Substitutions in a nanobody against an SCP2 domain-containing protein

Target, an SCP2 domain-containing protein: MTTVADIVSTMKSKFNASAAAGLDLVFQFNIEDGDNHYLVVKDGTCEVVQGDAENPNVTLIMDSETLKGITSGETDGMQAFMAGKLRAEGDMMLAMKLGELFPV

Starting nanobody, numbered sequentially along the chain: QVQLQESGGGLVQPGGSLRLSCAASGFTFSDYAMSWVRQAPGEGREWVSSISSDGTNTYYADSVKGRFTIARDNVKNTLYLLMDSLKSDDTAVYYCARDKRGSFFYLESWGQGTQVTVSS

Folding the sequences together gives this model.
């Protein structure tokens, strides 16, 4: 059984630290059928925190199945966004850094 | 090798219209979602619009909804952006980008872009 925490841990394990140089960003993941998490990406590091950030730069909304598919490479993130399975609020260009920060 | 070549920019007055084109080669165009991204002088890049690989789904930034239309012709391997009701805030270099398949969002710009200038 795969939990949202397991999925986010797998996502963190793929973190591209070199792509995060000079960044100071908070990505909120609102999971429709599980616990929310946020990622703090700062100066080449990535910290995962369960819960809700106070002032995230961008918020991503999806269910756990969609998150699992994206992090495993089985679901294309842009196609999920176009299908409405992934929604984004806030700075969309910052949301588009996720593919570089967490490649599959 | 992947090549994207934008064209159709120009000088236009507020309220005017332009149609941008992006000629694609070096890959199977119909397999990829495509996007338009713009960059105003002295600013970062701003996502404008995206379209699914078969053209059935379109998305727009709030700043352009109702004014811009993204389209593609998978026979001619060409991406389009029809821009209506142009405003000075739309002044930018416009780039087309191919979605890199995989993880979350990942867009690349190729080529030199096409300049759109909206001024009276």
């Amino acid at each position: 059984m795969t939990t949202v925490a397991d999925i986010v841990s797998t996502m963190k394990s793929k973190f591209n630290a070199s792509a995060a140089a000079g960044l100071d960003l908070v990505f909120q993941f609102n999971i429709e059928d599980g616990d929310n998490h946020y990622l703090v990406v700062k100066d080449g590091t990535c910290e995962v925190v369960q819960g809700d950030a106070e002032n995230p730069n961008v918020t991503l909304i999806m269910d756990s199945e969609t998150l699992k598919g994206i992090t495993s490479g089985e679901t294309d993130g842009m196609q999920a966004f176009m299908a409405g399975k992934l929604r984004a609020e806030g700075d969309m260009m910052l949301a588009m850094k996720l593919g570089e920060l967490f490649p599959v | 090798q992947v090549q994207l070549q934008e064209s159709g920019g120009g000088l236009v007055q507020p309220g005017g219209s332009l149609r941008l084109s992006c000629a694609a080669s070096g890959f199977t165009f119909s397999d990829y979602a495509m996007s338009w991204v713009r960059q105003a002088p002295g600013e970062g890049r701003e996502w404008v619009s995206s379209i699914s690989s078969d053209g059935t789904n379109t998305y727009y930034a709030d700043s352009v909804k109702g004014r811009f239309t993204i389209a593609r012709d998978n026979v001619k391997n060409t991406l389009y952006l029809l821009m209506d009701s142009l405003k000075s805030d739309d002044t930018a270099v416009y780039y087309c980008a191919r979605d890199k398949r995989g993880s979350f969002f990942y867009l690349e710009s190729w080529g030199q872009g096409t300049q759109v200038t909206v001024s009276s």

All structures and changes in binding described here are computational predictions, and none has been confirmed by measurement.

1. Phe104Trp is predicted to enhance binding. In the binder's CDR3 loop, Phe104 rests against target Met11, Phe29, Ile70 and Leu98. Tryptophan keeps these contacts and also reaches target Met62 and Leu67, which suggests that the larger ring fills this hydrophobic pocket more completely. The design becomes the current lead.

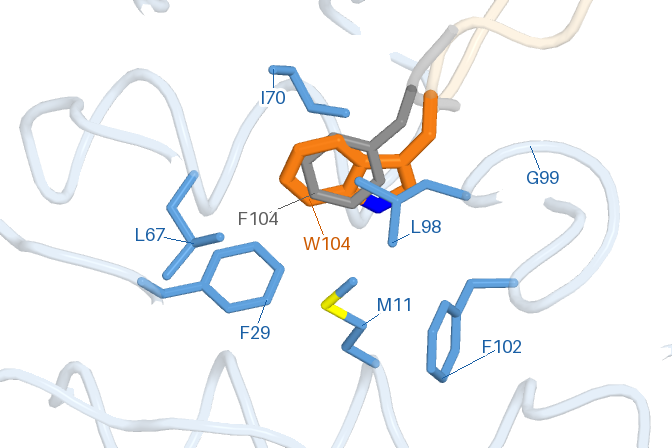
Phe104Trp, with the old side chain in gray, the new one in orange and target residues including Met11, Phe29, Leu67 and Ile70 in blue. Here and below, any dashes link polar atoms that lie close in one sampled model; the text goes by what most predictions agree on, which may be fewer bonds.

2. For Gly102Lys, the prediction is no real difference in affinity. Gly102 in CDR3 makes a backbone hydrogen bond to target Asp76, whereas lysine only grazes target residues 73 to 76 and Val104. Binder Asn57 also loses contact with target Met82. The lysine forms no salt bridge despite the acidic residues nearby, and it is not retained.

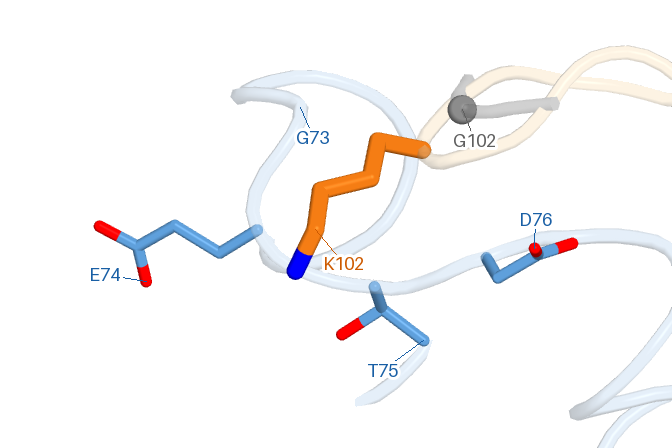
Gly102Lys beside target Gly73, Glu74, Thr75 and Asp76.

3. Relative to the current lead, Tyr106Ala is expected to bind about the same. The CDR3 tyrosine lies against target Gly99 and Glu100, while alanine only brushes Met96 and Gly99. Binder Ser52 gains contact with target Met82. The aromatic ring appears to contribute little, and the lead is unchanged.

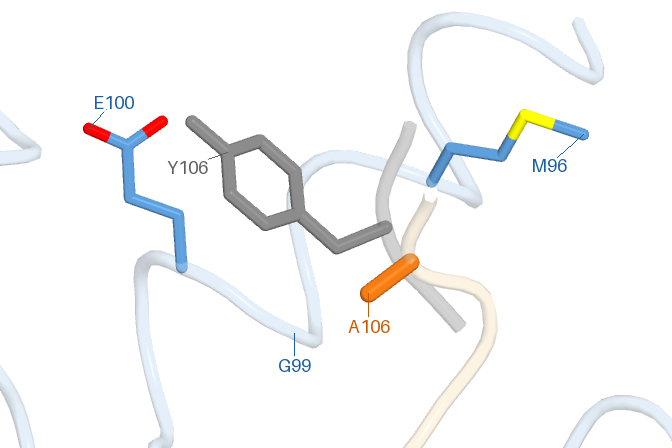
Tyr106Ala near target Met96, Gly99 and Glu100.

4. Swapping in Arg101Ile + Trp104Leu + Phe105Leu gives a weaker predicted binder. In the lead's CDR3, Arg101 scarcely meets target Asp76, Trp104 fills its pocket, and Phe105 sits among target Met78, Phe81, Leu86, Met92, Ala95 and Met96. The variant cannot be placed reliably on the target. Loss of the large tryptophan is a plausible cause, but this design does not separate the substitutions, and it is set aside.

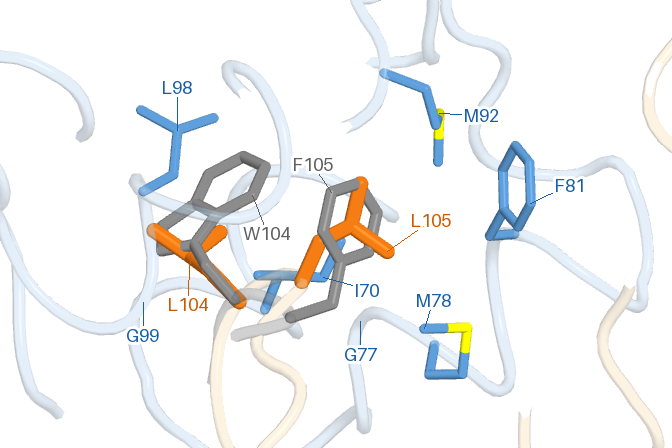
Trp104Leu + Phe105Leu with target Ile70, Met78, Phe81 and Leu98.

5. Leu107Val is predicted to reduce binding. Leu107 in CDR3 contacts target Met96, and the model of the variant is too uncertain to assign contacts. The shorter, beta-branched valine may reach that methionine less well. The lead keeps leucine.

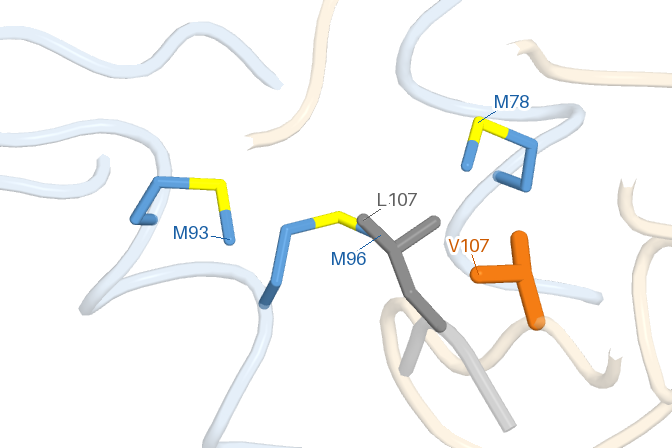
Leu107Val near target Met78, Met93 and Met96.

6. For Phe105Arg, the prediction is a large loss in affinity. Phe105 combines its hydrophobic contacts with a main-chain hydrogen bond to target Gly99, while the arginine variant has no dependable binding geometry. The likely cost is placing a charge among nonpolar side chains, and the substitution is dropped.

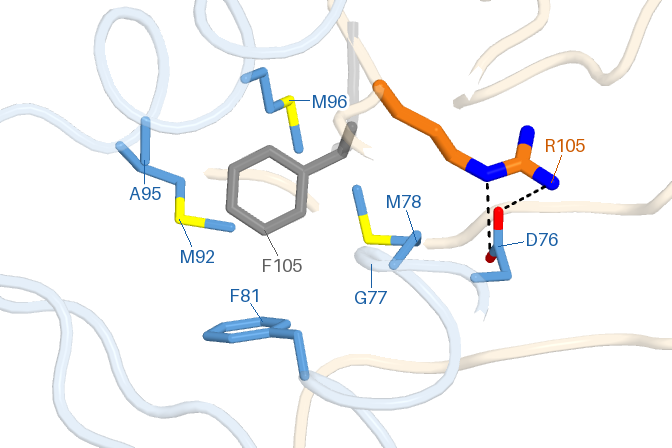
Phe105Arg with target Met78, Phe81, Met92 and Met96.

7. Relative to the current lead, Asn57Val + Ser103Gly + Phe105Leu is expected to bind far better. Val57 in CDR2 touches target Met82, as asparagine does. Gly103 in CDR3 keeps the main-chain hydrogen bond to target Gly77 and adds one to Thr75. Leu105 retains target Met78, Leu86, Met96 and the bond to Gly99, gains Gly77, and gives up Phe81, Met92 and Ala95. Valine may suit the nonpolar methionine, and the smaller CDR3 residues may let the loop settle differently, but this design cannot apportion the gain. All three substitutions enter the lead.

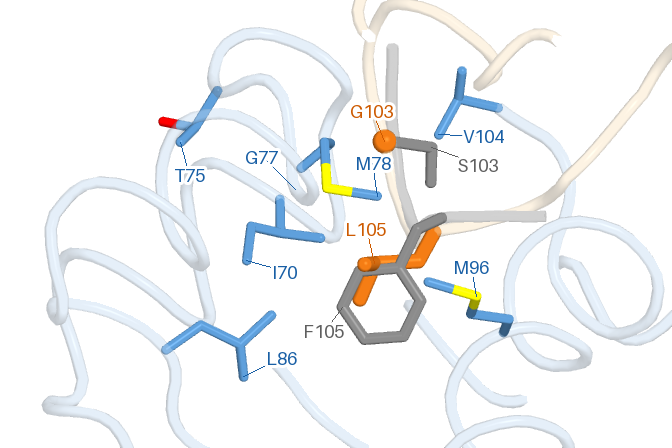
Ser103Gly + Phe105Leu with target Thr75, Gly77, Met78, Leu86 and Met96.

8. Swapping in Leu105Thr leaves a weaker predicted binder. Threonine keeps target Met96 and the bond to Gly99, and it hydrogen-bonds to the Met78 backbone, but it loses leucine's packing against Gly77, Met78 and Leu86. Binder Trp104 picks up target Leu86, while framework Trp47 loses target Phe81. The new polar bond apparently does not repay the lost hydrophobic contact, so leucine stays.

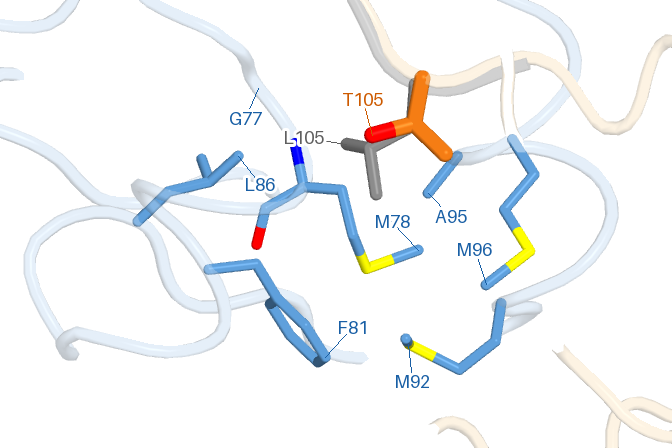
Leu105Thr among target Gly77, Met78, Leu86 and Met96.

9. Asp99His is predicted to enhance binding. The CDR3 aspartate contacts target Met78, and histidine spans both Met78 and Met96. Binder Ala33 and Ser52 gain contact with target Met78 and Met82, respectively. Binder Tyr59 gains a hydrogen bond to the backbone of target Phe81, although Trp47 loses contact with that residue. A largely neutral ring probably suits the methionines better than a carboxylate, which in the starting design also lies near the like charge of target Asp76. His99 joins the lead.

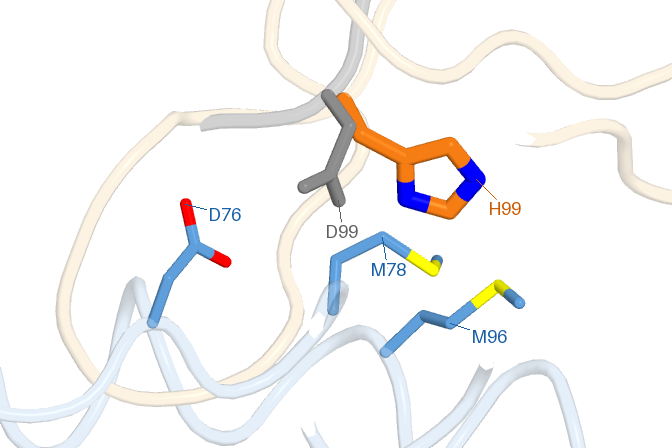
Asp99His near target Asp76, Met78 and Met96.

10. For Gly102Lys on this newer lead, the prediction is again no real difference. Glycine's backbone hydrogen bond to target Asp76 gives way to glancing contacts with Gly73, Thr75, Asp76 and Val104. The added positive charge seems to find no firm partner, and glycine remains.

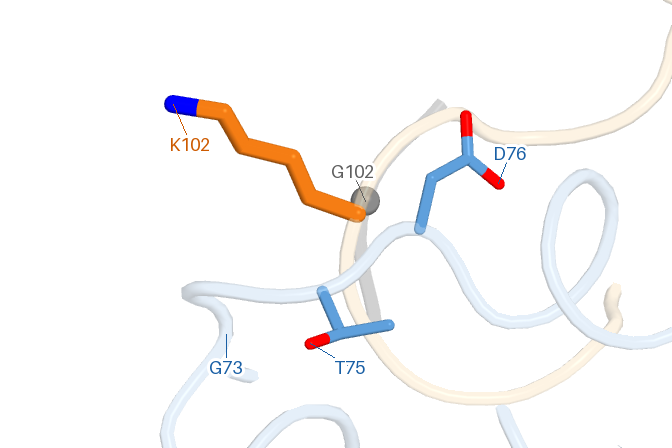
Gly102Lys beside target Gly73, Thr75 and Asp76.

11. Relative to the current lead, Tyr106Trp is expected to bind about equally well. Both rings lie against target Gly99 and Glu100, so the extra bulk reaches nothing new. The lead is unchanged.

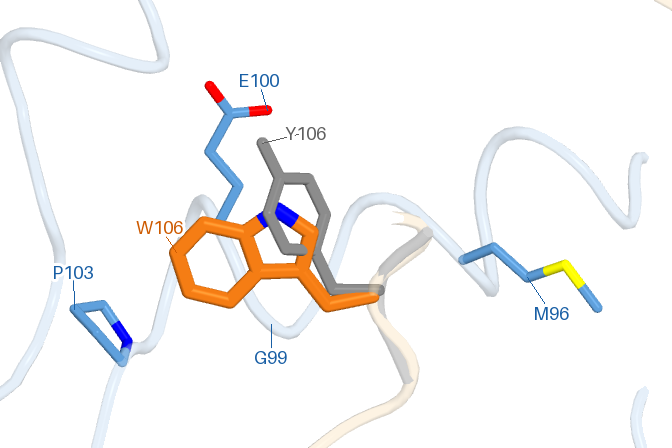
Tyr106Trp near target Met96, Gly99, Glu100 and Pro103.

12. Swapping in Leu105Ile weakens predicted binding. Isoleucine keeps most of leucine's contacts, exchanging target Ala95 for Phe81, but binder Arg45 and Leu107 both lose contact with target Met93. Branching next to the backbone may shift how the binder sits, even though size and hydrophobicity are similar. Leucine is retained.

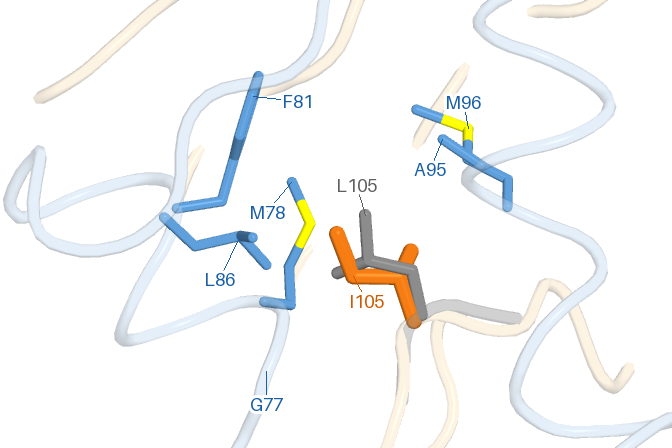
Leu105Ile among target Met78, Phe81, Leu86, Ala95 and Met96.

13. Tyr106Glu is predicted to enhance binding. Glutamate keeps contact with target Gly99 but not Glu100. Binder Trp104 gains target Thr71, Leu86 and a main-chain hydrogen bond with Met78. Meanwhile, binder Leu105 loses target Gly77 and its bond to Gly99, and binder Leu107 loses target Met93. The glutamate's own contacts do not explain the gain, which may come from a loop shift that seats Trp104 more snugly. Removing the ring seems insufficient, since alanine is neutral in design 3. Glu106 is carried forward.

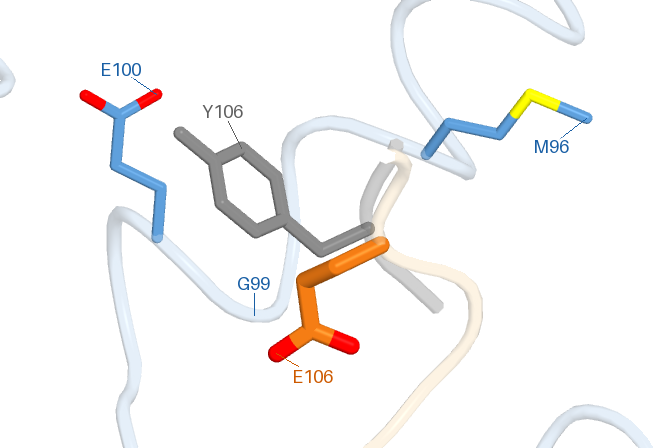
Tyr106Glu near target Met96, Gly99 and Glu100.

14. For Tyr59Phe, the prediction is essentially unchanged affinity. Without its hydroxyl, this CDR2 residue loses the hydrogen bond to the backbone of target Phe81, but the ring still rests on Phe81 and Met82. The bond therefore appears dispensable. The lead keeps tyrosine.

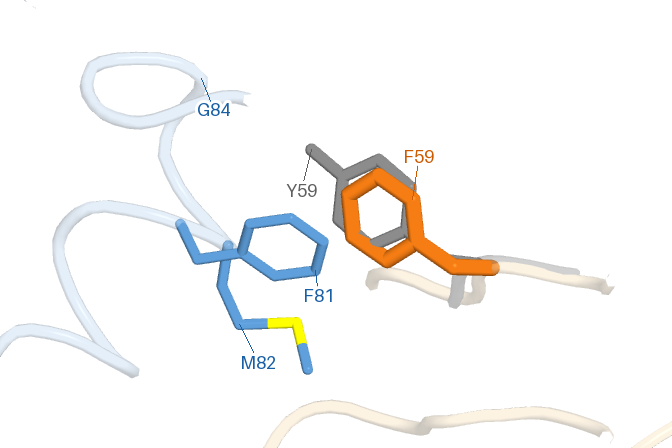
Tyr59Phe beside target Phe81, Met82 and Gly84.

15. Relative to the current lead, Leu105Phe is expected to bind worse. The restored phenylalanine keeps target Met78, Leu86, Ala95 and Met96 and trades Phe81 for Leu60, while binder Trp104 loses target Thr71. The larger ring may disturb the neighboring tryptophan. Leucine stays, and this isolated reversal suggests that it contributes to the gain in design 7.

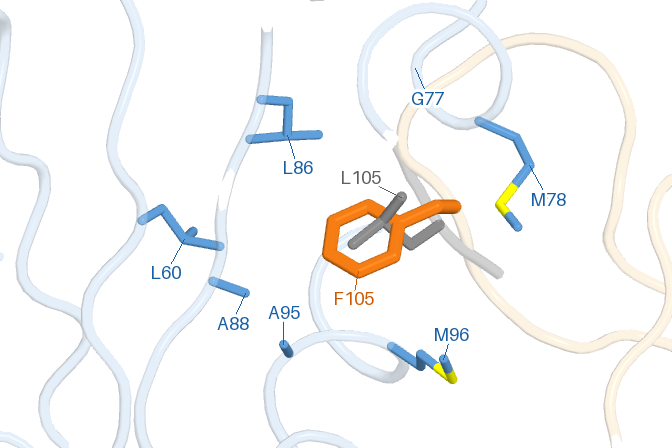
Leu105Phe among target Leu60, Met78, Leu86, Ala95 and Met96.

16. Swapping in Ser50Tyr gives a much weaker predicted binder. Ser50 in CDR2 makes only marginal contact with target Met78, Met82 and Met96. Tyrosine presses against Met78 and Met82, but binder Trp47 loses target Met92, binder Ser52 loses target Met82, and binder Tyr59 loses its bond to target Phe81. The bulky ring probably crowds its neighbors off the target, and serine is retained.

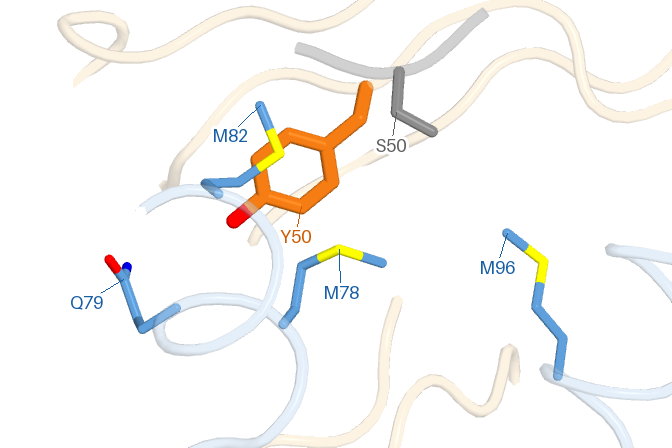
Ser50Tyr with target Met78, Gln79, Met82 and Met96.

17. Gly103Ser is predicted to have no appreciable effect on binding. Either residue makes the main-chain hydrogen bond to target Gly77, an interaction that needs no side chain. Glycine thus appears unnecessary for the gain in design 7, at least in the present background. The lead is unchanged.

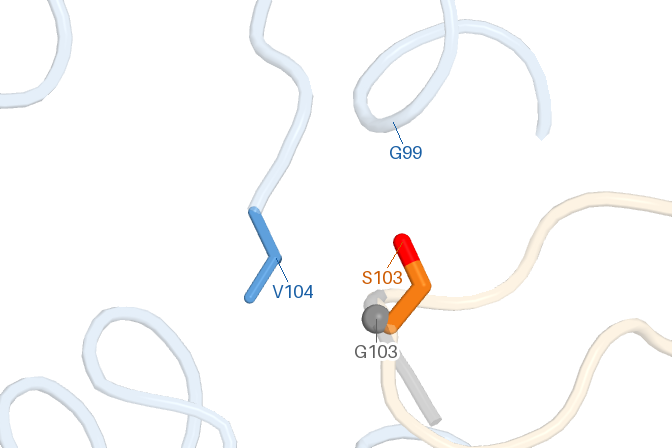
Gly103Ser with target Gly99 and Val104.

The best design overall is design 13, which carries Asn57Val + Asp99His + Ser103Gly + Phe104Trp + Phe105Leu + Tyr106Glu. Its interface is modelled with confidence, and it is predicted to bind far better than the starting nanobody.

Final sequence: QVQLQESGGGLVQPGGSLRLSCAASGFTFSDYAMSWVRQAPGEGREWVSSISSDGTVTYYADSVKGRFTIARDNVKNTLYLLMDSLKSDDTAVYYCARHKRGGWLELESWGQGTQVTVSS

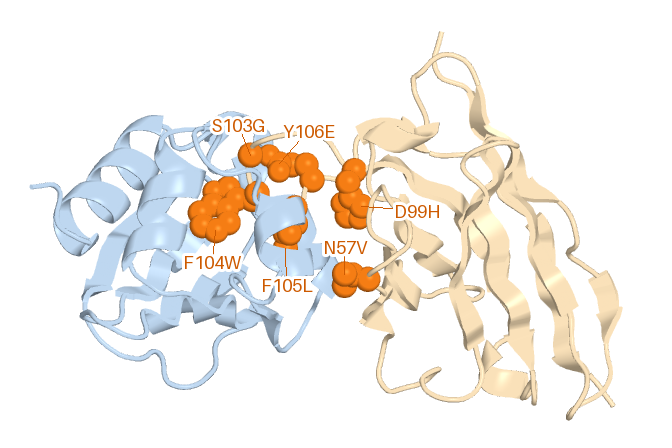
The final complex, with the target in pale blue, the binder in pale orange and the side chains that differ from the start as orange spheres.

Against this target, the predictions favor a closely fitted hydrophobic interface centered on CDR3. Binder position 104 favors tryptophan, which fills the pocket lined by target Met11, Phe29, Met62, Leu67, Ile70 and Leu98. Position 105 favors leucine over aromatic, beta-branched or positively charged alternatives. Histidine is preferred to aspartate at 99, against target Met78 and Met96, and leucine to valine at 107. Glutamate is favored at 106, probably indirectly, while the substitutions tested at 102 and 103 make little difference alone.

Outside CDR3, binder Val37, Arg45 and Trp47 cover target Met93, and binder Ser52, Val57 and Tyr59 cover target Met82. Tyrosine and phenylalanine serve about equally at 59, and the separate effect of Val57 is untested. The changes that the predictions disfavor most are arginine in the nonpolar site at 105 and a bulky ring in place of the small serine at 50.